# Antibody Fv designs against a Streptomyces GIY-YIG nuclease family protein

The target is a GIY-YIG nuclease family protein from Streptomyces.

Target sequence: MFYSVQTAQLRKSAEYLGTETFPGYCYVVLLPDETVKIGYSNTSETLQQRMKRLKRESEKDHGPGFEVLAVLPGGCAMEAVLHHRFYKSRIMGRGERFEFSDEIQDFLAAAPRLSLDLS

Starting Fv, numbered sequentially along each chain: VH: QVQLVESGGGVVQPGRSLRLSCAASGFTRKILSMHWVRQAPGKGLEWVAVIRVYGGAKYYADSVKGRFTISRDNSKNTLYLQMNSLRAEDTAVYYCARRDSPDGSSNLKSYIWGQGTMVTVSS VL: DIQMTQSPSTLSASVGDRVTITCRASQSISSNLAWYQQKPGKAPKLLIYKASNLQSGVPLRFSGSGSGTEFTLTISSLQPDDFATYYCQQQLGMYTFGQGTKVEIK

Structure prediction before any mutation:
Amino acid sequence: MFYSVQTAQLRKSAEYLGTETFPGYCYVVLLPDETVKIGYSNTSETLQQRMKRLKRESEKDHGPGFEVLAVLPGGCAMEAVLHHRFYKSRIMGRGERFEFSDEIQDFLAAAPRLSLDLS
Amino acid sequence: QVQLVESGGGVVQPGRSLRLSCAASGFTRKILSMHWVRQAPGKGLEWVAVIRVYGGAKYYADSVKGRFTISRDNSKNTLYLQMNSLRAEDTAVYYCARRDSPDGSSNLKSYIWGQGTMVTVSS
Amino acid sequence: DIQMTQSPSTLSASVGDRVTITCRASQSISSNLAWYQQKPGKAPKLLIYKASNLQSGVPLRFSGSGSGTEFTLTISSLQPDDFATYYCQQQLGMYTFGQGTKVEIK
């Protein structure tokens, strides 16, 4: 599922944290156990290749259930924003993992999107 | 307060089709996923299928893949299981179950289960 | 698929006994394991989620432990209401159940 970019929300995030000036992408993925991983990718690997690799690794280790929920600009800066924003949903001992809480679902429903070809 | 009620079970011949429904009532929080689980008479529980509410992804047990289709009517908050090419080994009580989204103050919520509907596949 | 193996298949016990049921996963599932209780003619009832978390309304005599591939459900002092069949379920992906453990009166 892809999210459309909403200029007003993206600008507010950028003005607060400056995230769009950072290289790379922040990804939000749903894992087979229905928890969320929020990570980032720099420009050393195409985003499509990284998502395909993560999907294959997840399916090899844990079966089906890996899904890309969102890809956002701003790399590690955007990742830092989301990790801070969703700290109450964070799974203890797993700094990249979160419960798929109402607040994360609401964010994804309202967030600006980038259109990517992940085929 | 949330109740799940399955319907559509019955006795059918092998090779025939049947559609199960699961209606939810009561006020509820956001849902992560909805499931079908079955139990053959005198046997253990077997997971059958899941649909994830966010994104609509569907997954099936190997024993039913290609024959069963899980679906959801968002406007009616109703879960379906379309069962085609039924076999004797599909005879079971079919339960629907839902997994609610945890909120920020609660890490996990339980599955909510229906009472089941019986499907008998016999000549 | 991740296979779940429960032991024992049947367990005879008396009221007051400490009962231990084990569940082994064919590969690591971290803590993604639930325990259910089922009585004849009834839907399963969730007891434990995420391996060790007690579901609301479940008596404190129930507890769960383990992670990775080995998991245990313990009933510290068996009560008459606890004679039932117990199932583990991995919830990492494909949601497979163990074959069940029937707890019977000795």
């Amino acid at each position: 599922m892809f999210y459309s970019v909403q200029t007003a929300q993206l600008r507010k995030s950028a003005e607060y944290l400056g995230t769009e000036t950072f290289p790379g992408y922040c990804y939000v993925v749903l894992l087979p156990d229905e928890t969320v991983k929020i990570g980032y990718s720099n420009t050393s690997e195409t985003l499509q290749q990284r998502m395909k690799r993560l999907k294959r690794e997840s399916e090899k280790d844990h079966g089906p259930g890996f899904e890309v929920l969102a890809v956002l600009p701003g790399g590690c800066a955007m990742e830092a924003v989301l990790h801070h924003r969703f700290y109450k949903s964070r799974i203890m001992g797993r700094g990249e993992r979160f419960e798929f809480s109402d607040e994360i679902q609401d964010f994804l429903a309202a967030a600006p999107r980038l259109s990517l070809d992940l085929s | 307060q949330v109740q799940l009620v399955e319907s559509g079970g019955g006795v059918v011949q092998p090779g025939r089709s049947l559609r199960l429904s699961c209606a939810a009532s009561g006020f509820t929080r956001k849902i992560l996923s909805m499931h079908w689980v079955r139990q053959a008479p005198g046997k253990g529980l077997e997971w059958v299928a899941v649909i994830r509410v966010y994104g609509g992804a569907k997954y099936y047990a190997d024993s039913v893949k290609g024959r069963f289709t899980i679906s959801r009517d968002n406007s009616k908050n109703t879960l379906y299981l379309q069962m085609n090419s039924l076999r004797a080994e599909d005879t079971a009580v079919y339960y629907c179950a839902r997994r609610d989204s945890p909120d920020g103050s609660s890490n996990l919520k339980s599955y909510i289960w229906g009472q089941g509907t019986m499907v008998t596949v016999s000549s | 698929d991740i296979q779940m193996t429960q032991s024992p298949s049947t367990l005879s016990a008396s009221v007051g006994d400490r009962v231990t049921i084990t569940c082994r996963a064919s590969q690591s599932i971290s803590s993604n394991l639930a325990w259910y209780q089922q009585k004849p003619g009834k839907a399963p009832k969730l007891l434990i989620y995420k391996a060790s978390n007690l579901q609301s309304g479940v008596p404190l005599r129930f507890s769960g432990s383990g992670s990775g591939t080995e998991f245990t459900l313990t009933i510290s002092s068996l009560q008459p209401d606890d004679f039932a069949t117990y199932y583990c379920q991995q919830q990492l992906g494909m949601y497979t159940f163990g074959q069940g453990t029937k707890v019977e009166i000795k």

All structures and binding effects described here are predictions, and none has been measured.

## The loops around target E34

In design 1, heavy R99→P with light L92→P appears to impair predicted binding severely. In the starting design, heavy R99 forms a salt bridge with target E34, while light L92 packs against target D33 and H62 and shares a backbone hydrogen bond with D33. The variant has no reliable pose. Proline removes the arginine's charge and constrains both loops, and either effect could be responsible.

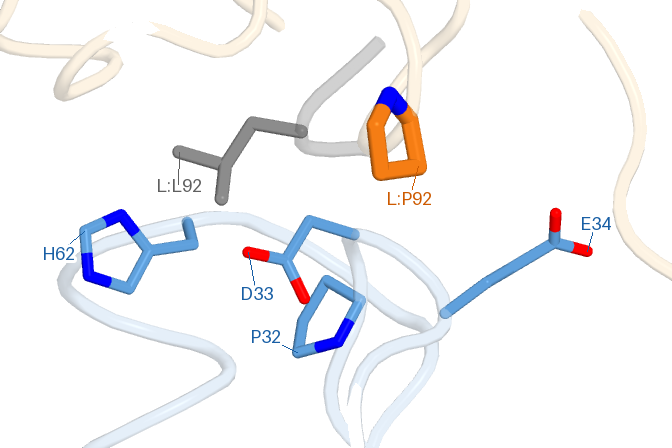
Light L92→P is overlaid on the earlier pose near target P32, D33, E34 and H62, with the old side chain gray, the new one orange and target residues blue. Here and below, any dashes link polar atoms that lie close in one sampled model; the text counts only contacts that most of the models share.

Design 2 modifies the binder through heavy L32→E and heavy R52→A, and its predicted affinity falls steeply. Heavy L32 ordinarily rests against target E34 and F100. Heavy R52 forms salt bridges with target E34 and E67 and hydrogen bonds to the nearby backbone. The variant cannot be placed with confidence, plausibly because it removes a positive charge and adds a negative one beside an acidic surface.

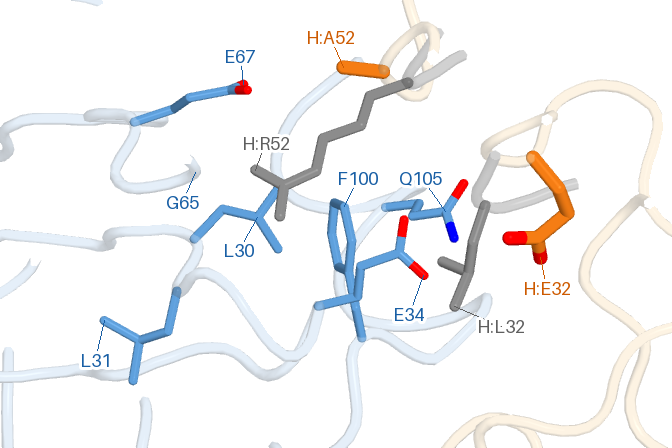
Heavy R52→A and L32→E are overlaid on the earlier pose near target E34, E67 and F100.

## CDR-H3 and the light chain

In design 3, heavy N107→L with light Q91→E may render the binder more potent in predicted binding. Heavy N107 makes no lasting contact, whereas leucine packs against target S89 and E99, and the backbone of heavy I31 gains a hydrogen bond to target Q105. Light 91 only grazes target P32 and D33 in either form. The added packing is the more visible explanation, although the edits are not separated. Both are carried forward in the new running best.

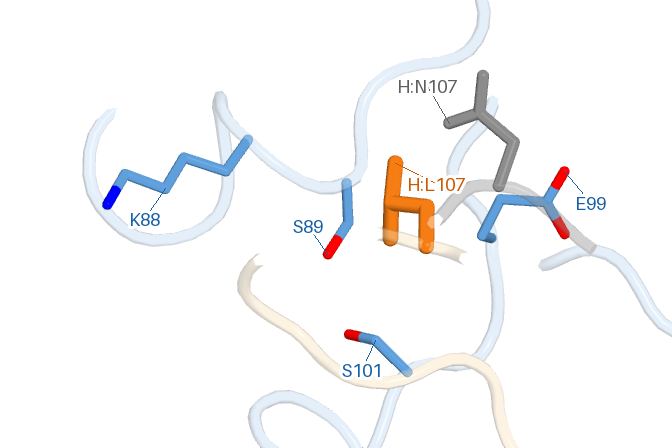
Heavy N107→L is shown with target K88, S89, E99 and S101.

Design 4, with heavy L107→N and light N32→F, appears to weaken modelled binding sharply. The restored asparagine touches target E99 but not S89, and the heavy I31 hydrogen bond disappears. Light F32 packs against target D33, as light N32 does. The result is consistent with a useful leucine at heavy 107, but an aromatic ring beside an aspartate may also carry a cost.

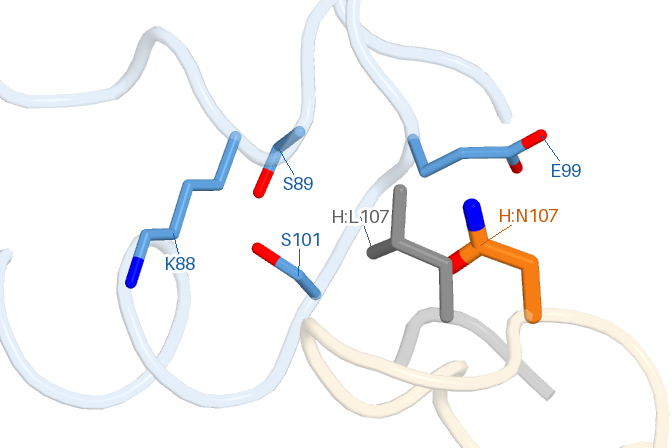
Heavy L107→N is shown beside target K88, S89, E99 and S101.

Through heavy L107→F and light E91→R, design 5 falls far below the running best in predicted affinity. No dependable pose remains to compare with the leucine's packing on target S89 and E99. Phenylalanine may be too bulky there, or the longer, oppositely charged side chain at light 91 may disturb CDR-L3.

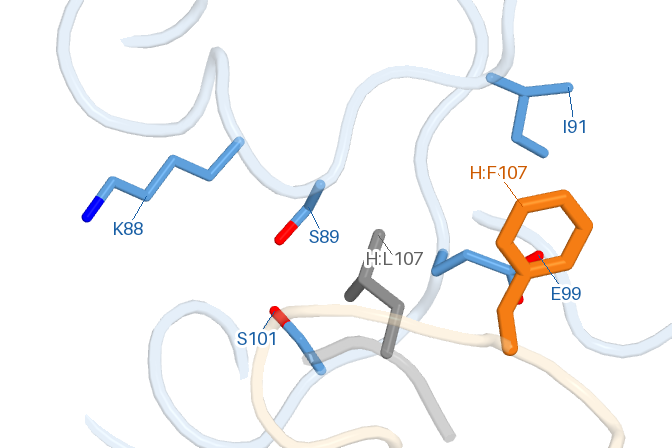
Heavy L107→F is overlaid on the earlier pose near target S89, I91 and E99.

## CDR-H2, CDR-L3 and neighbouring loops

In design 6, heavy Y54→F with heavy L107→I is expected to make the binder less potent than the running best. Heavy Y54 packs against target L69, F100, L108 and R113, and hydrogen bonds to R113 and the L108 backbone. Phenylalanine lacks those bonds and lies against target F100, Q105 and A109. Heavy I107 makes no persistent contact, and heavy P102 loses a backbone hydrogen bond with target D102. Either edit could account for the decline.

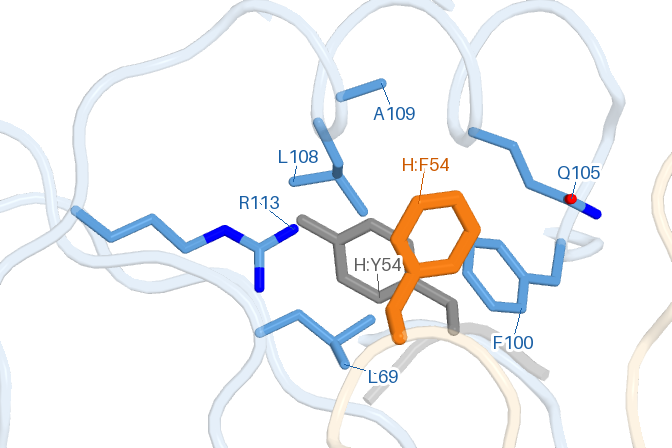
Heavy Y54→F is shown among target L69, F100, Q105, L108, A109 and R113.

Design 7, combining light E91→D and light L92→F, appears to impair predicted binding greatly. The shorter aspartate loses even a glancing contact with the target. Light L92 packs against target P32, D33 and H62, whereas phenylalanine keeps only H62, to which it adds a backbone hydrogen bond. Heavy R52 also loses its salt bridge with target E67, suggesting that changes in CDR-L3 can unsettle the heavy-chain contacts.

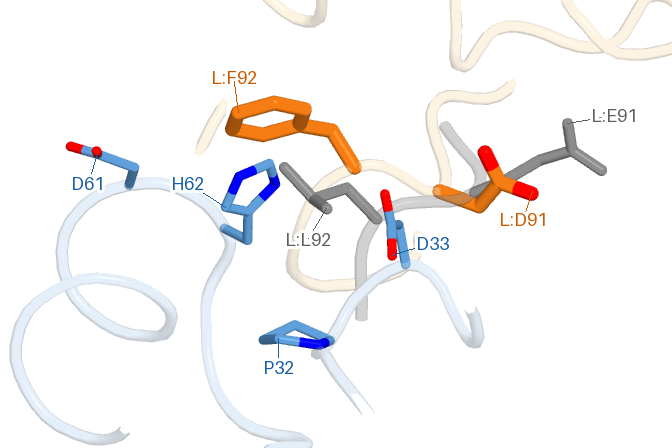
Light L92→F and E91→D are shown with target P32, D33, D61 and H62.

Design 8 alters the binder through heavy L32→I and heavy Y54→H, and its predicted affinity holds about steady. Isoleucine keeps the leucine's contact with target F100 and also reaches E34. Histidine retains packing on target L69 and a hydrogen bond to R113, but gives up F100 and L108. A smaller ring may be adequate here, or the isoleucine may offset its losses. Neither edit is carried forward.

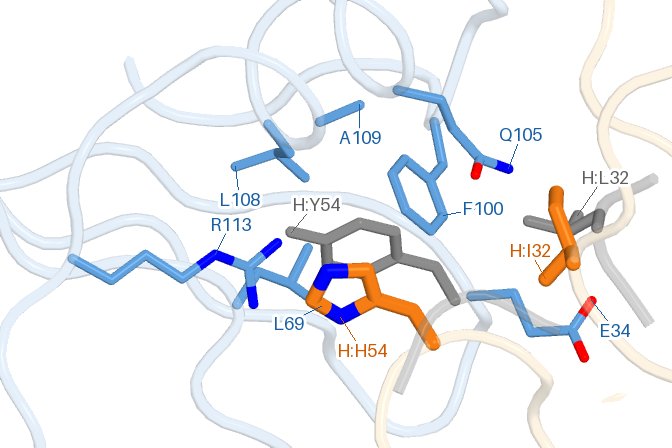
Heavy Y54→H and L32→I are shown with target E34, L69, F100, L108 and R113.

In design 9, heavy R29→F with light L92→R may leave the binder far less potent in the model. Heavy R29 has no stable target contact to lose, whereas light L92 sits against target P32, D33 and H62. The variant yields no trustworthy pose. Arginine may fit poorly where the compact leucine packs, though an indirect effect of heavy F29 on CDR-H1 cannot be excluded.

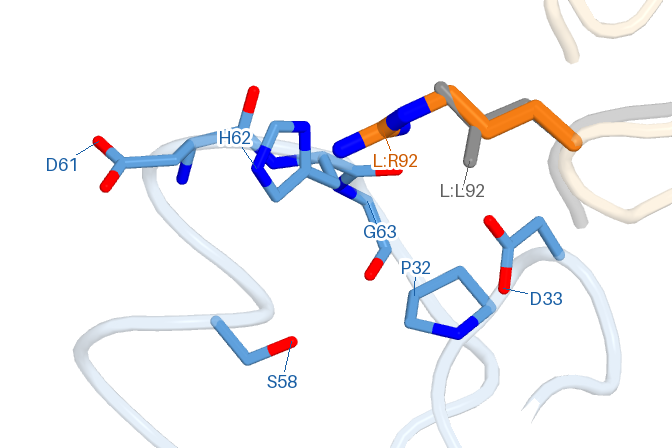
Light L92→R is overlaid on the earlier pose near target P32, D33, D61 and H62.

Design 10, carrying heavy R52→T and heavy Y59→F, appears to reduce computed binding drastically. Threonine cannot reproduce the arginine's salt bridges with target E34 and E67. Phenylalanine could in principle keep the tyrosine's packing on target P64 and G65, but lacks the hydroxyl that bonds to E67. Both edits thus remove partners of one glutamate, which may explain why no convincing pose emerges.

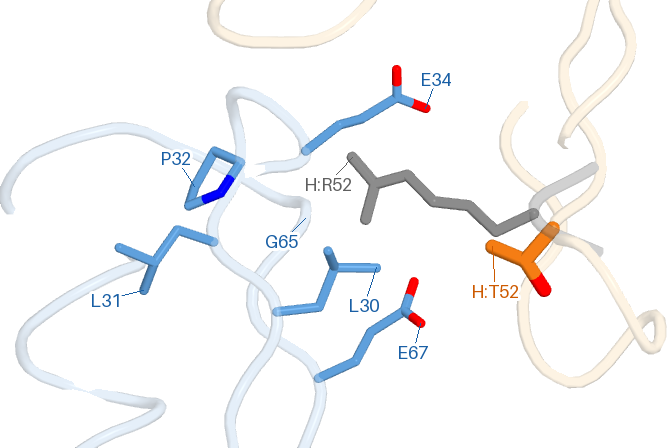
Heavy R52→T is overlaid on the earlier pose near target P32, E34, G65 and E67.

With heavy Y54→L and light Y95→N, the predicted affinity of design 11 drops a long way. The first edit removes the ring lying among target L69, F100 and L108. The second shortens a side chain that hydrogen bonds to target E34. The bound arrangement becomes uncertain, so the loss cannot be assigned to either tyrosine.

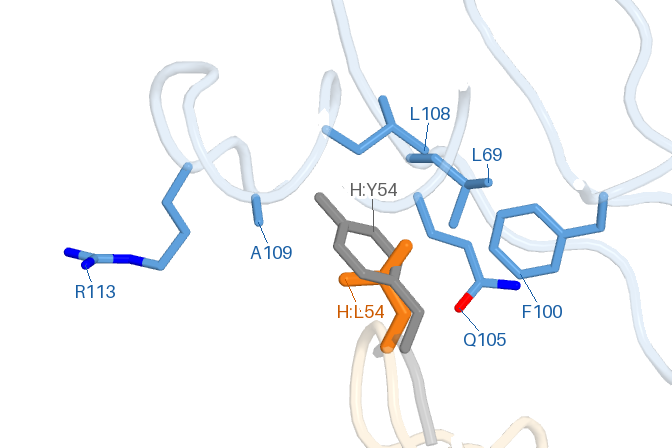
Heavy Y54→L is overlaid on the earlier pose among target L69, F100, L108 and R113.

## The heavy-chain loops and the interface rim

In design 12, heavy Y54→F with heavy D103→T is predicted to make the binder more potent than the running best. Heavy D103 lies close to the like-charged target D102, and threonine replaces this likely repulsion with a hydrogen bond. Heavy F54 loses the tyrosine's hydrogen bonds but keeps its packing and adds target A109. The hydroxyl therefore seems dispensable in this setting, which casts more suspicion on heavy L107→I in design 6. Both edits enter the running best.

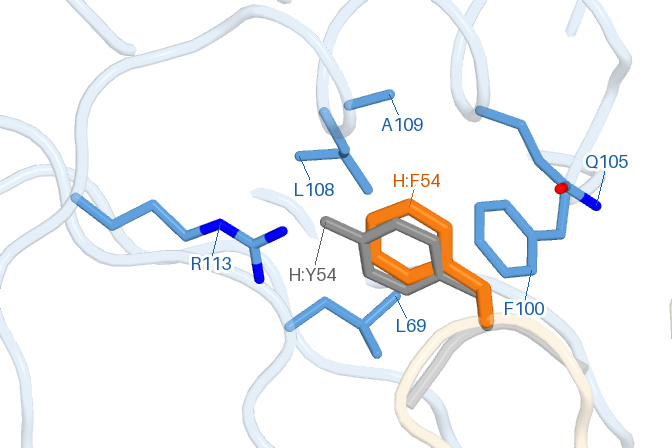
Heavy Y54→F is shown with target L69, F100, L108, A109 and R113.

Design 13, with heavy L107→I and light N32→I, appears to damage predicted binding badly. Heavy I107 again fails to hold target S89 and E99, perhaps because isoleucine branches closer to the backbone than leucine does. The hydrogen bond from heavy T103 to target D102 and the salt bridge from heavy K109 to target E99 also disappear. Light I32 packs more firmly on target D33 and light K50 pairs with E99, but these gains seem insufficient.

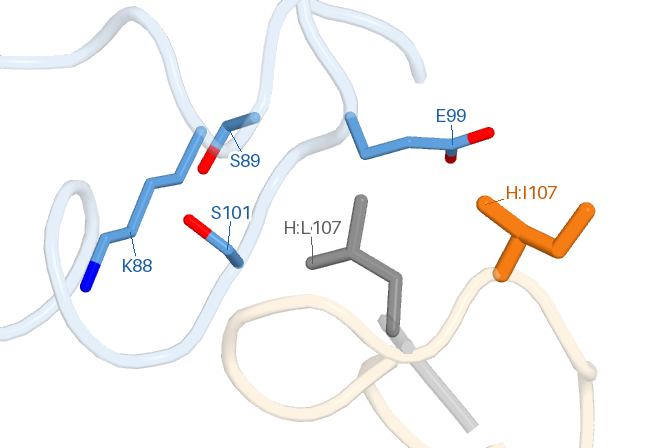
Heavy L107→I is shown beside target K88, S89, E99 and S101.

Design 14 modifies the binder through heavy L32→I and heavy G55→T, and its predicted affinity rises. Isoleucine preserves the leucine's contacts with target E34 and F100. Heavy G55 makes no steady contact, whereas threonine both packs against target E67 and hydrogen bonds to it. Heavy R52 and Y59 gain packing on that glutamate too. The contacts point to the threonine, although it is never tested alone. Both edits are kept.

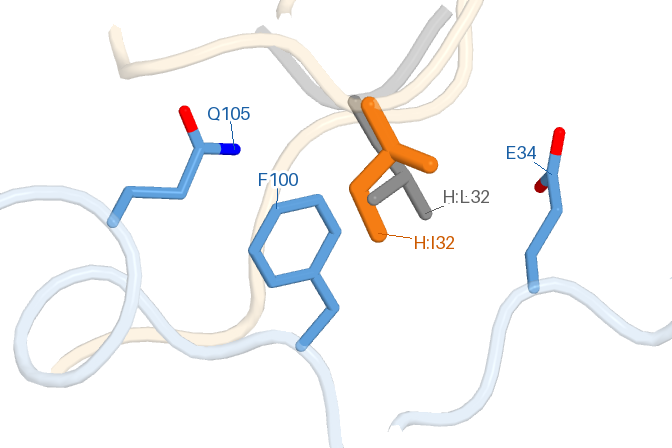
Heavy L32→I is shown with target E34, F100 and Q105.

## The complete interface

Design 14 is the best overall, and its predicted binding is far better than that of the starting design, with a confidently modelled interface. It carries heavy L32→I, Y54→F, G55→T, D103→T and N107→L, together with light Q91→E.

Final sequence: VH: QVQLVESGGGVVQPGRSLRLSCAASGFTRKIISMHWVRQAPGKGLEWVAVIRVFTGAKYYADSVKGRFTISRDNSKNTLYLQMNSLRAEDTAVYYCARRDSPTGSSLLKSYIWGQGTMVTVSS VL: DIQMTQSPSTLSASVGDRVTITCRASQSISSNLAWYQQKPGKAPKLLIYKASNLQSGVPLRFSGSGSGTEFTLTISSLQPDDFATYYCQQELGMYTFGQGTKVEIK

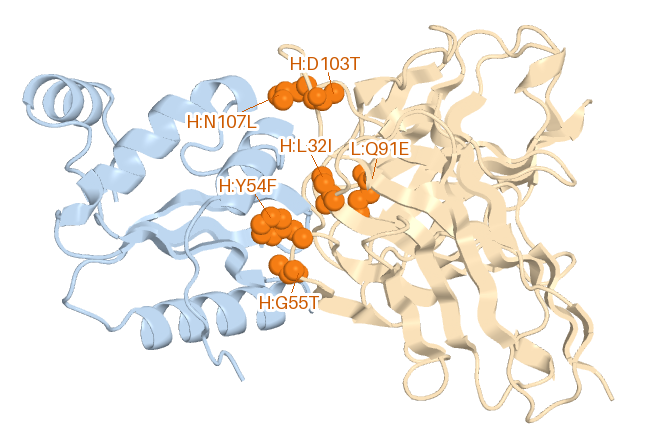
The whole final complex is shown with the target pale blue, the binder pale orange and side chains that differ from the start as orange spheres.

The predictions favor a binder that meets the target's strand glutamates, E34 and E67, with positive charges and hydroxyl groups. Heavy R52 spans both, heavy R99, heavy S33 and light Y95 engage E34, and heavy T55 and Y59 engage E67. Elsewhere, heavy K30 and K109 pair with target D106 and E99, and a neutral threonine at heavy 103 suits target D102.

For packing, they favor a ring at heavy 54 against target L69, F100 and L108, and leucine or isoleucine at heavy 32 against F100. Leucine is preferred both at heavy 107, against target S89 and E99, and at light 92, against target P32, D33 and H62.

They disfavor replacing those leucines or the arginines at heavy 52 and 99, placing acidic side chains beside target E34 or D102, and putting hydrophobic residues at light 32. Because every design pairs its edits, these preferences remain inferences, best supported where the same position is changed repeatedly.